The target is D,D-heptose 1,7-bisphosphate phosphatase from Ignavibacteria: MKPSSRALFLDRDGTINEEVHFLSSPNEVRLIPGSAKAIREARQHGYKVFIITNQSGIARGYLTEIDLHHVHKRLLHLLAEEEAFIDDIYYCPHHPEAGIPPLNTVCPCRKPKPGMLLKAQEEHGVDLSQSFVIGDRIIDIETGHNAGARSILVLTGYGTTERSQLETSPTAKPEYIAQNLLDAVRYILSLNHQTNRENP

The starting binder is a nanobody (VHH): QVQLQESGGGLVQPGGSLRLSCAASGSIGSLIAMGWYRQDPGKGRELVALITDDGRTIYAGSVKGRFTISRDNAKNTVYLEMSSLKPEDTAVYYCNAVLLSRYDDYADFWGQGTQVTVSS

Folding the sequences together gives this model.
Amino acid sequence: MKPSSRALFLDRDGTINEEVHFLSSPNEVRLIPGSAKAIREARQHGYKVFIITNQSGIARGYLTEIDLHHVHKRLLHLLAEEEAFIDDIYYCPHHPEAGIPPLNTVCPCRKPKPGMLLKAQEEHGVDLSQSFVIGDRIIDIETGHNAGARSILVLTGYGTTERSQLETSPTAKPEYIAQNLLDAVRYILSLNHQTNRENP
Amino acid sequence: QVQLQESGGGLVQPGGSLRLSCAASGSIGSLIAMGWYRQDPGKGRELVALITDDGRTIYAGSVKGRFTISRDNAKNTVYLEMSSLKPEDTAVYYCNAVLLSRYDDYADFWGQGTQVTVSS
Repeated sequence: MKPSSRALFLDRDGTINEEVHFLSSPNEVRLIPGSAKAIREARQHGYKVFIITNQSGIARGYLTEIDLHHVHKRLLHLLAEEEAFIDDIYYCPHHPEAGIPPLNTVCPCRKPKPGMLLKAQEEHGVDLSQSFVIGDRIIDIETGHNAGARSILVLTGYGTTERSQLETSPTAKPEYIAQNLLDAVRYILSLNHQTNRENP
Repeated sequence: QVQLQESGGGLVQPGGSLRLSCAASGSIGSLIAMGWYRQDPGKGRELVALITDDGRTIYAGSVKGRFTISRDNAKNTVYLEMSSLKPEDTAVYYCNAVLLSRYDDYADFWGQGTQVTVSS
């Protein structure tokens, strides 16, 4: 049995950067205010930070993996300018119905399946039960729960629309609903002050 | 419940032009993008052109400079202007609409397809 790290698993679009649908060019990357500070604060408190993102635009032919690489380089550059760093980026290029072979396939990595989190656990020694998924969509909440992790909804991106749908949804409630990523991280860090006071 | 009605396909000589149209109706309040795919027999559908709700366009490399996608927001209709047509453009062309989906990133709806044939 080896030591395990706690982690934050962040959705990309609508959580870290502004949602522009099928983001395909570095020129389109805009950080949501406070995202870099949130990531920096989480890392300063011992959390590993990962990005998990469905990128069905690749299966759909809207962008290539090379385009995605350039988008991610720009995103990481903008974060690094504020001393915020990402431990790894996981993405799913597939879609079970839309797109062309070989990417129009059922896969283990597409949210709400937990495959990207399980891969991070294997590769980085993450303790998922002590980790959080943070995103602006119900699918992110479900991904966290499917992996045995905790979950937080942010109200940036699609979060306000998704929050309304939670009230009629038969499933998955986030542990906390945060105004933005910084608020989510500060909630998480406040739990450390409470020194694991648990309810049954 | 999105309905897509395509029109404008047909037979044309190399170098010719065609205009495809696709009107969307039904529950389209969460529509993110519309576009065109094409398919040869025995192959998957490949993107031809896409236009997003904010007007951004994406073209396949093989049609860039020859095809133009546009949108009439009042009619919820997209058009594909195809010029300088080549025999390689022969395919069934499918209209596609992409909507935001609660249980997936996006939901896709497809038209029934219209045949474009470029032959001398």

The site is built largely from target loops, including E19 to F22, G61 and Y62, H95 to P101, R110, R137 and Y158. Helices contribute E28, R60, I138, I139, E162 and Q165, and a strand contributes N54. Numbering is sequential along each chain and follows no antibody scheme.

Every structure and every effect on binding described here is computed, not measured. Each step mutates the working design, the best binder so far, which begins as the starting sequence.

## Step 1: CDR2 position 50

Q: The binder's L50 packs against the target's Y62. Tell me if L50D compromises predicted binding.

A: Yes, predicted binding is compromised, and L50 stays. D50 still touches Y62 and adds a hydrogen bond to it. However, the binder's L47 loses target G61 and Y62, and its Y37 trades a backbone hydrogen bond with target R60 for one with G99. The new bond probably cannot repay the cost of burying a charge beside an aromatic ring.

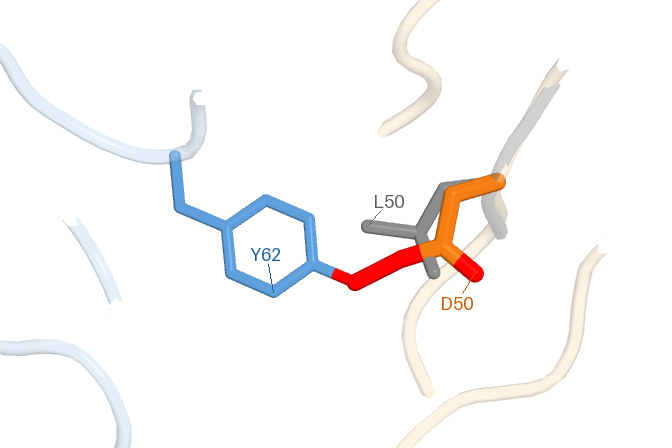
L50D beside target Y62, with the old binder laid onto the new pose, the old side chain in gray, the new one in orange and the target in blue. In every panel, a dashed line is a polar contact in that particular model; only those that persist from model to model count as bonds in the text.

## Step 2: positions 56 and 105

Q: The binder's R56 in CDR2 hydrogen-bonds to the backbone of target V20, H21 and F22 and forms a salt bridge with E28. Its D105 in CDR3 hydrogen-bonds to target N54 and pairs with R110. Is it correct to say that R56Y/D105N outperforms the working design in predicted binding?

A: No, it is predicted to underperform badly and is dropped. The variant cannot be placed reliably on the target. Both mutations remove a charge that had a partner, a plausible cause, but their effects cannot be separated.

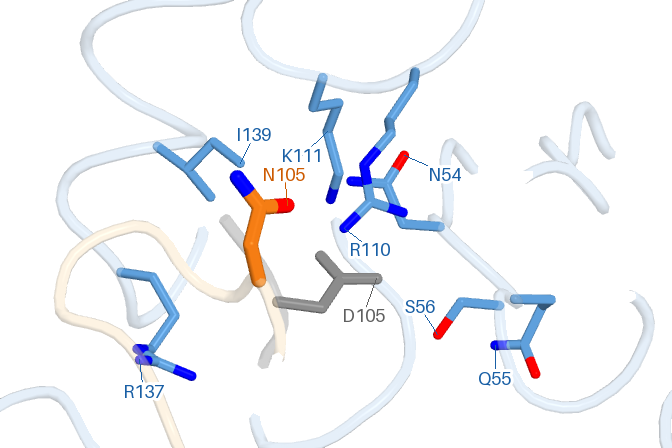
D105N with target residues including N54, R110 and R137.

## Step 3: CDR2 position 52

Q: The binder's T52 has no lasting contact with the target. Does T52L do anything to predicted binding at all?

A: Yes, it strengthens predicted binding and joins the working design. L52 packs against target F22, and the binder's Y106 gains contact with H21, though its L47 loses G61. The longer, nonpolar side chain likely covers an aromatic surface that threonine cannot reach.

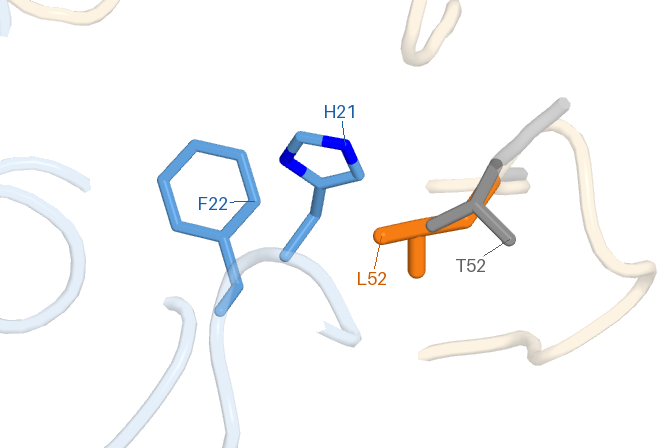
T52L with target H21 and F22.

## Step 4: position 50 alongside L52

Q: With L52 in place, the binder's L50 still rests on target Y62. How does L50D stack up against the working design on predicted binding?

A: It is predicted to fall behind, so leucine remains. D50 again hydrogen-bonds to Y62, while the binder's L47 loses that ring. Hydrogen bonds from binder D104 to target R110 and from binder Y106 to target H21 also disappear. The charge still seems ill suited to this patch.

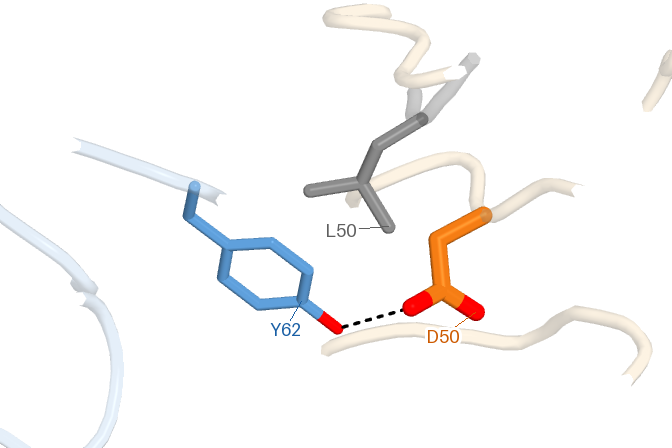
L50D next to target Y62.

## Step 5: CDR3 position 104

Q: The binder's D104 holds target R110 through a salt bridge and a backbone hydrogen bond. Tell me if D104T compromises predicted binding.

A: It doesn't; predicted binding improves, and the working design now carries T52L/D104T. T104 simply packs against R110. Elsewhere, the binder's Y37 meets target A98, its R45 makes a backbone-to-backbone hydrogen bond with G99, and its L47 regains G61. The salt bridge is evidently dispensable, and the gain may come from a better seating of the framework.

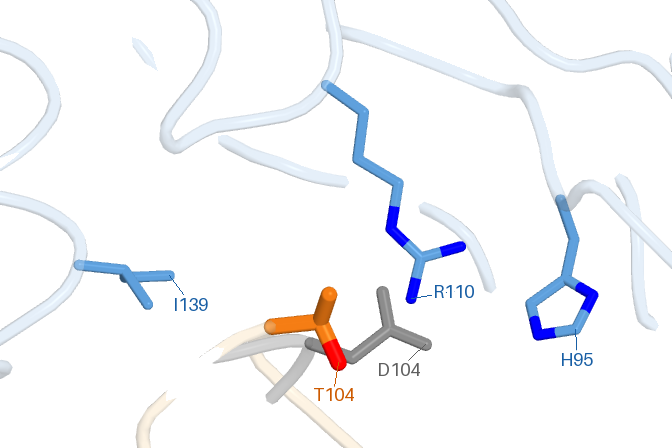
D104T with target H95, R110 and I139.

## Step 6: CDR3 positions 101 and 108

Q: The binder's S101 makes a backbone hydrogen bond to target R137. Its D108 forms a salt bridge with target R60 and hydrogen-bonds to H95. Is it correct to say that S101D/D108Y beats the working design in predicted binding?

A: No, its predicted binding is far weaker, and neither mutation is kept. D101 finds no stable partner, while Y108 lies against R60 and hydrogen-bonds to R60 and Y62. The binder shifts, losing framework contacts with target R60, A98 and G99. Swapping a compact counter-charge for a bulky ring could explain this, but S101D may also contribute.

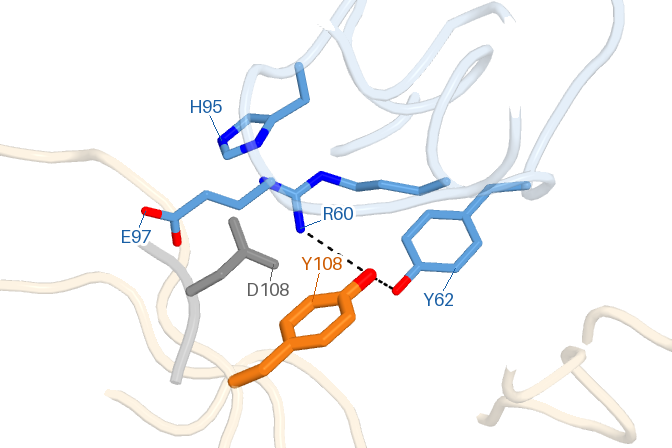
D108Y with target R60, Y62, H95 and E97.

## Step 7: position 50 alongside L52 and T104

Q: The binder's L50 continues to pack on target Y62. In this background, does L50D do anything to predicted binding?

A: Yes, it greatly weakens predicted binding and is set aside. D50 makes its hydrogen bond to Y62, but the framework loses its contacts with target G61 and the backbone of R60 and G99. The same result in three backgrounds suggests that a carboxylate here unsettles the surrounding packing.

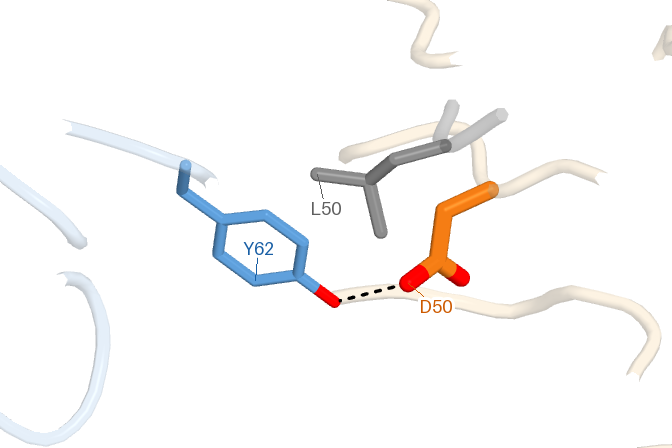
L50D and target Y62.

## Step 8: CDR3 position 105

Q: The binder's D105 now packs against target N54, and its backbone hydrogen-bonds to R137. How does D105V stack up against the working design on predicted binding?

A: It is far behind in the prediction, so D105 stays. V105 touches target I139 in place of N54 and R137, and the binder's S101 also loses its bond to R137. With N54, R110 and R137 nearby, this spot probably needs a polar, preferably acidic, side chain.

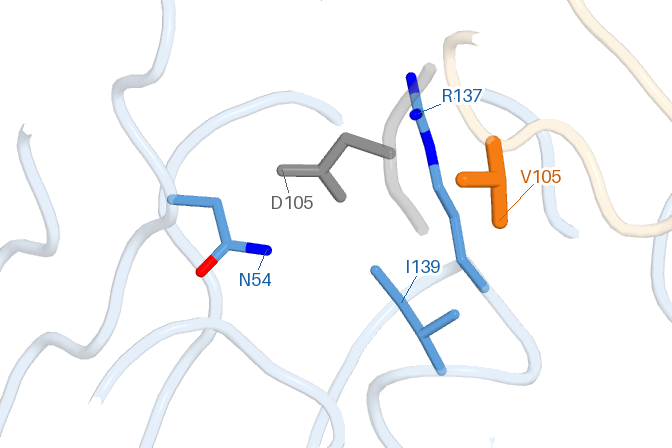
D105V with target N54, R137 and I139.

## Step 9: CDR1 position 32

Q: The binder's I32 packs against target H21. Tell me if I32V compromises predicted binding.

A: No, predicted binding is intact, but without a gain I32 is retained. V32 still reaches H21, so the extra carbon of isoleucine appears to add little.

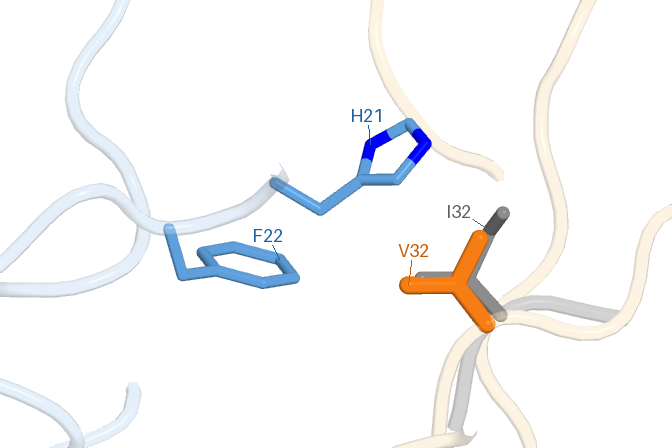
I32V with target H21 and F22.

## Step 10: CDR3 position 103

Q: The binder's Y103 only grazes target K111, P112 and I139. Is it correct to say that Y103L improves on the working design in predicted binding?

A: No, predicted performance is on par, and Y103 remains. L103 just brushes P112 and I139. Neither side chain engages much, which likely explains the tolerance.

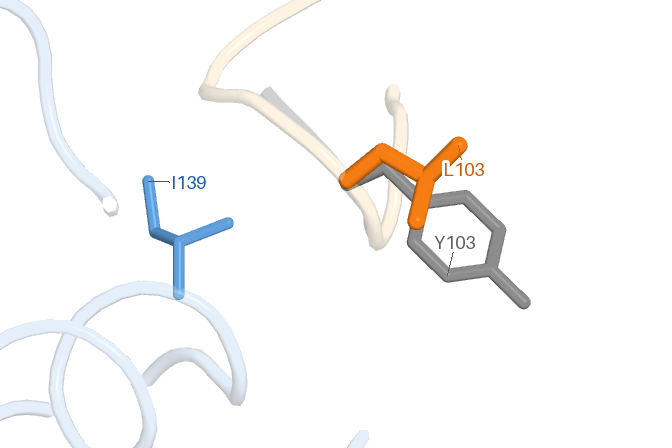
Y103L near target I139.

## Step 11: positions 50 and 102

Q: The binder's L50 sits against target Y62, and its R102 in CDR3 now hydrogen-bonds to target S169. Does L50W/R102G do anything to predicted binding?

A: Yes, it weakens predicted binding, and the pair is dropped. W50 still packs on Y62, while G102 hardly reaches target I138, E162 and Q165. The framework contacts rearrange, with target G61 and A98 lost. Tryptophan may crowd its neighbours, or glycine may loosen CDR3; this step cannot tell which.

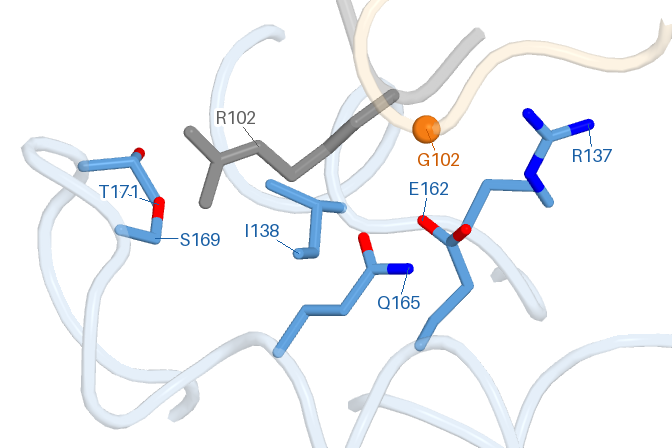
R102G with target residues including I138, E162, Q165 and S169.

## Step 12: CDR2 position 54

Q: The binder's D54 makes only glancing contact with target V20. How does D54S stack up against the working design on predicted binding?

A: The two are predicted to be roughly level, and D54 stays. S54 has no persistent contact. The binder's R56 loses its bonds to the backbone of target V20 and H21, while binder D53 gains a hydrogen bond to H21 and binder T104 gains one to R110. These changes may offset each other.

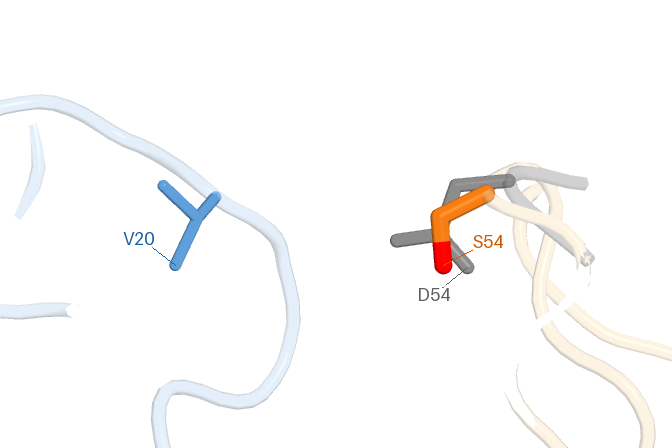
D54S near target V20.

## Step 13: CDR3 position 104

Q: The binder's T104 rests against target R110. Tell me if T104V compromises predicted binding.

A: No, predicted binding holds about steady, and threonine is kept. V104 only skims target R110, R137 and I139. Valine resembles threonine in shape but lacks its hydroxyl, so that group seems unimportant here.

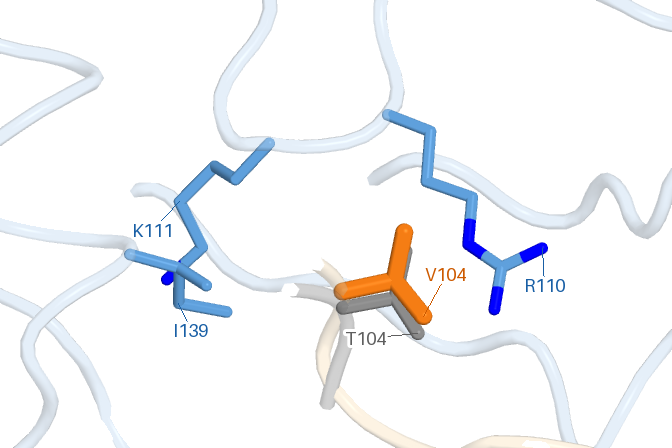
T104V with target R110, K111 and I139.

## Step 14: CDR3 positions 102 and 105

Q: The binder's R102 hydrogen-bonds to target S169, while its D105 packs on target N54 and bonds through its backbone to R137. Is it correct to say that R102S/D105E outperforms the working design in predicted binding?

A: Yes, it is predicted to bind better, and both mutations are carried forward. S102 hydrogen-bonds to target E162 and packs against Q165. E105 keeps the backbone bond to R137, hydrogen-bonds to N54 and packs against I139. Glutamate may combine the polarity of aspartate with the nonpolar contact that valine made, and serine may fit the nearby helix more snugly. Neither is tested alone, so the credit belongs to the pair.

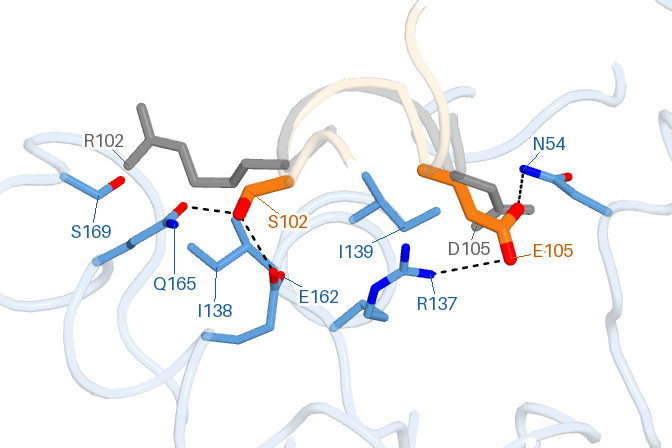
R102S/D105E with target residues including N54, R137, I139, E162 and Q165.

## Step 15: position 104 alongside S102 and E105

Q: The binder's T104 now lies only loosely against target R110 and I139. Does T104E do anything to predicted binding?

A: Not really; the prediction is neutral, and T104 stays. E104 is just as detached and forms no salt bridge with R110. Since this acid is tolerated, the gain in step 5 is hard to attribute simply to removing a negative charge.

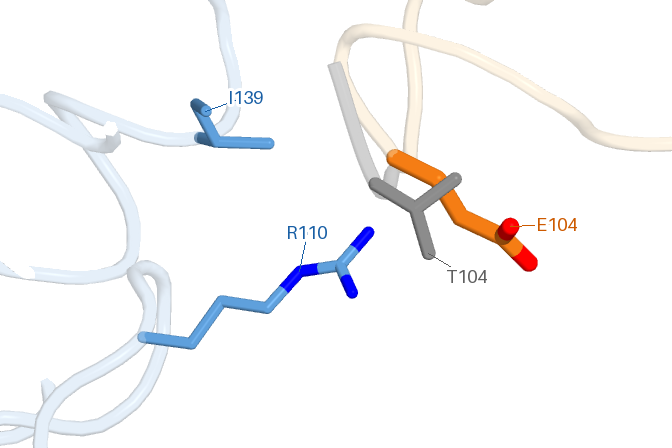
T104E with target R110 and I139.

## Step 16: CDR2 position 58

Q: The binder's I58 packs against target Y62. How does I58S stack up against the working design on predicted binding?

A: It trails by a wide margin in the prediction, so I58 is retained. S58 loses hold of the target, and the binder's R45, D108 and W110 lose hydrogen bonds to target G99, H95 and E97, respectively. Serine is probably too small and polar to cover Y62, and that cover may steady the wider interface.

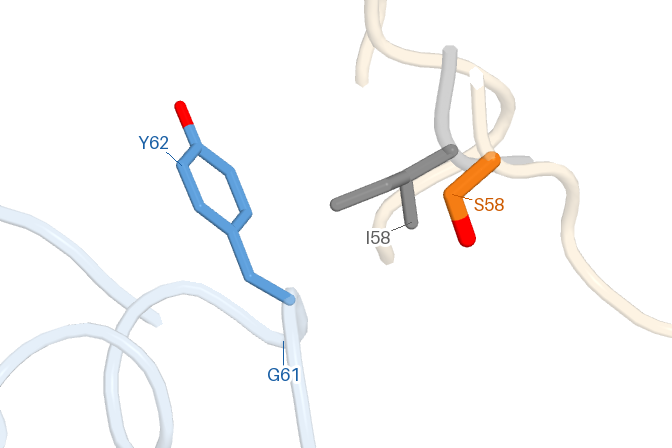
I58S with target G61 and Y62.

## Step 17: CDR3 position 98

Q: The binder's V98 lightly touches target R60 and Y62. Tell me if V98D compromises predicted binding.

A: Yes, predicted binding suffers severely, and V98 stays. No dependable bound arrangement emerges. The faint original contacts do not explain so large an effect. Aspartate may bring a charge into a sheltered spot or disturb the base of CDR3.

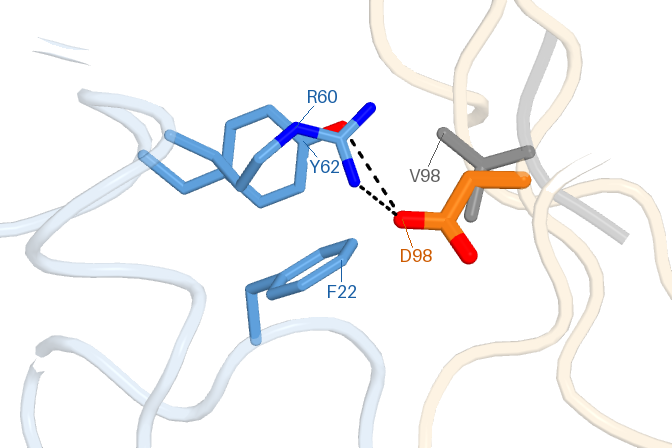
V98D with target F22, R60 and Y62.

## What the target favors

The best design is the one from step 14, carrying T52L/R102S/D104T/D105E. It is predicted to bind far better than the starting nanobody, and its interface is modelled with confidence.

Its sequence is: QVQLQESGGGLVQPGGSLRLSCAASGSIGSLIAMGWYRQDPGKGRELVALILDDGRTIYAGSVKGRFTISRDNAKNTVYLEMSSLKPEDTAVYYCNAVLLSSYTEYADFWGQGTQVTVSS

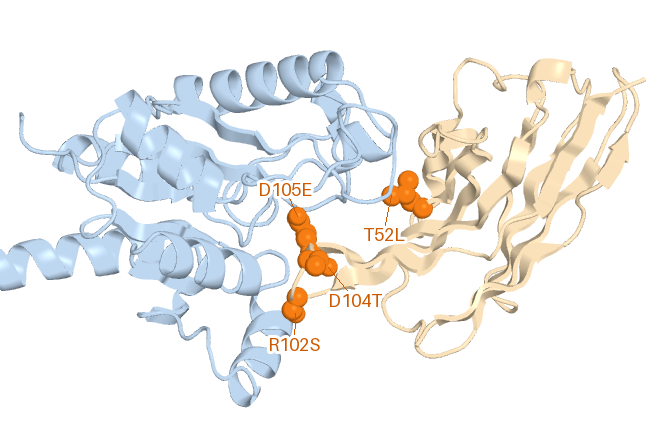
The whole final complex, with the target in pale blue, the binder in pale orange and the side chains that differ from the start as orange spheres.

The predictions favor nonpolar cover for the target's aromatic residues. The binder's L47, L50 and I58 surround Y62, while its I32, L100 and Y106 meet H21, with Y106 also on F22. Leucine is preferred to threonine at binder position 52, although its contact with F22 is not steady in the final model.

Around this packing, the predictions favor polar groups with partners. An acid at binder position 105 suits the region by target N54 and R137, best as glutamate together with S102, which bonds to target E162. Binder R56 pairs with target E28 and binder D108 with target R60, though neither is mutated alone. The framework's Y37, R45 and W110 hold target R60 and the E97 to G99 loop.

Binder positions 32, 54 and 103 tolerate the substitutions tried, and position 104 does about equally well with threonine, valine or glutamate. The changes to avoid, by these predictions, are aspartate at 50 or 98, serine at 58 and valine at 105. Near target Y62, keeping nonpolar packing appears to matter more than adding a hydrogen bond.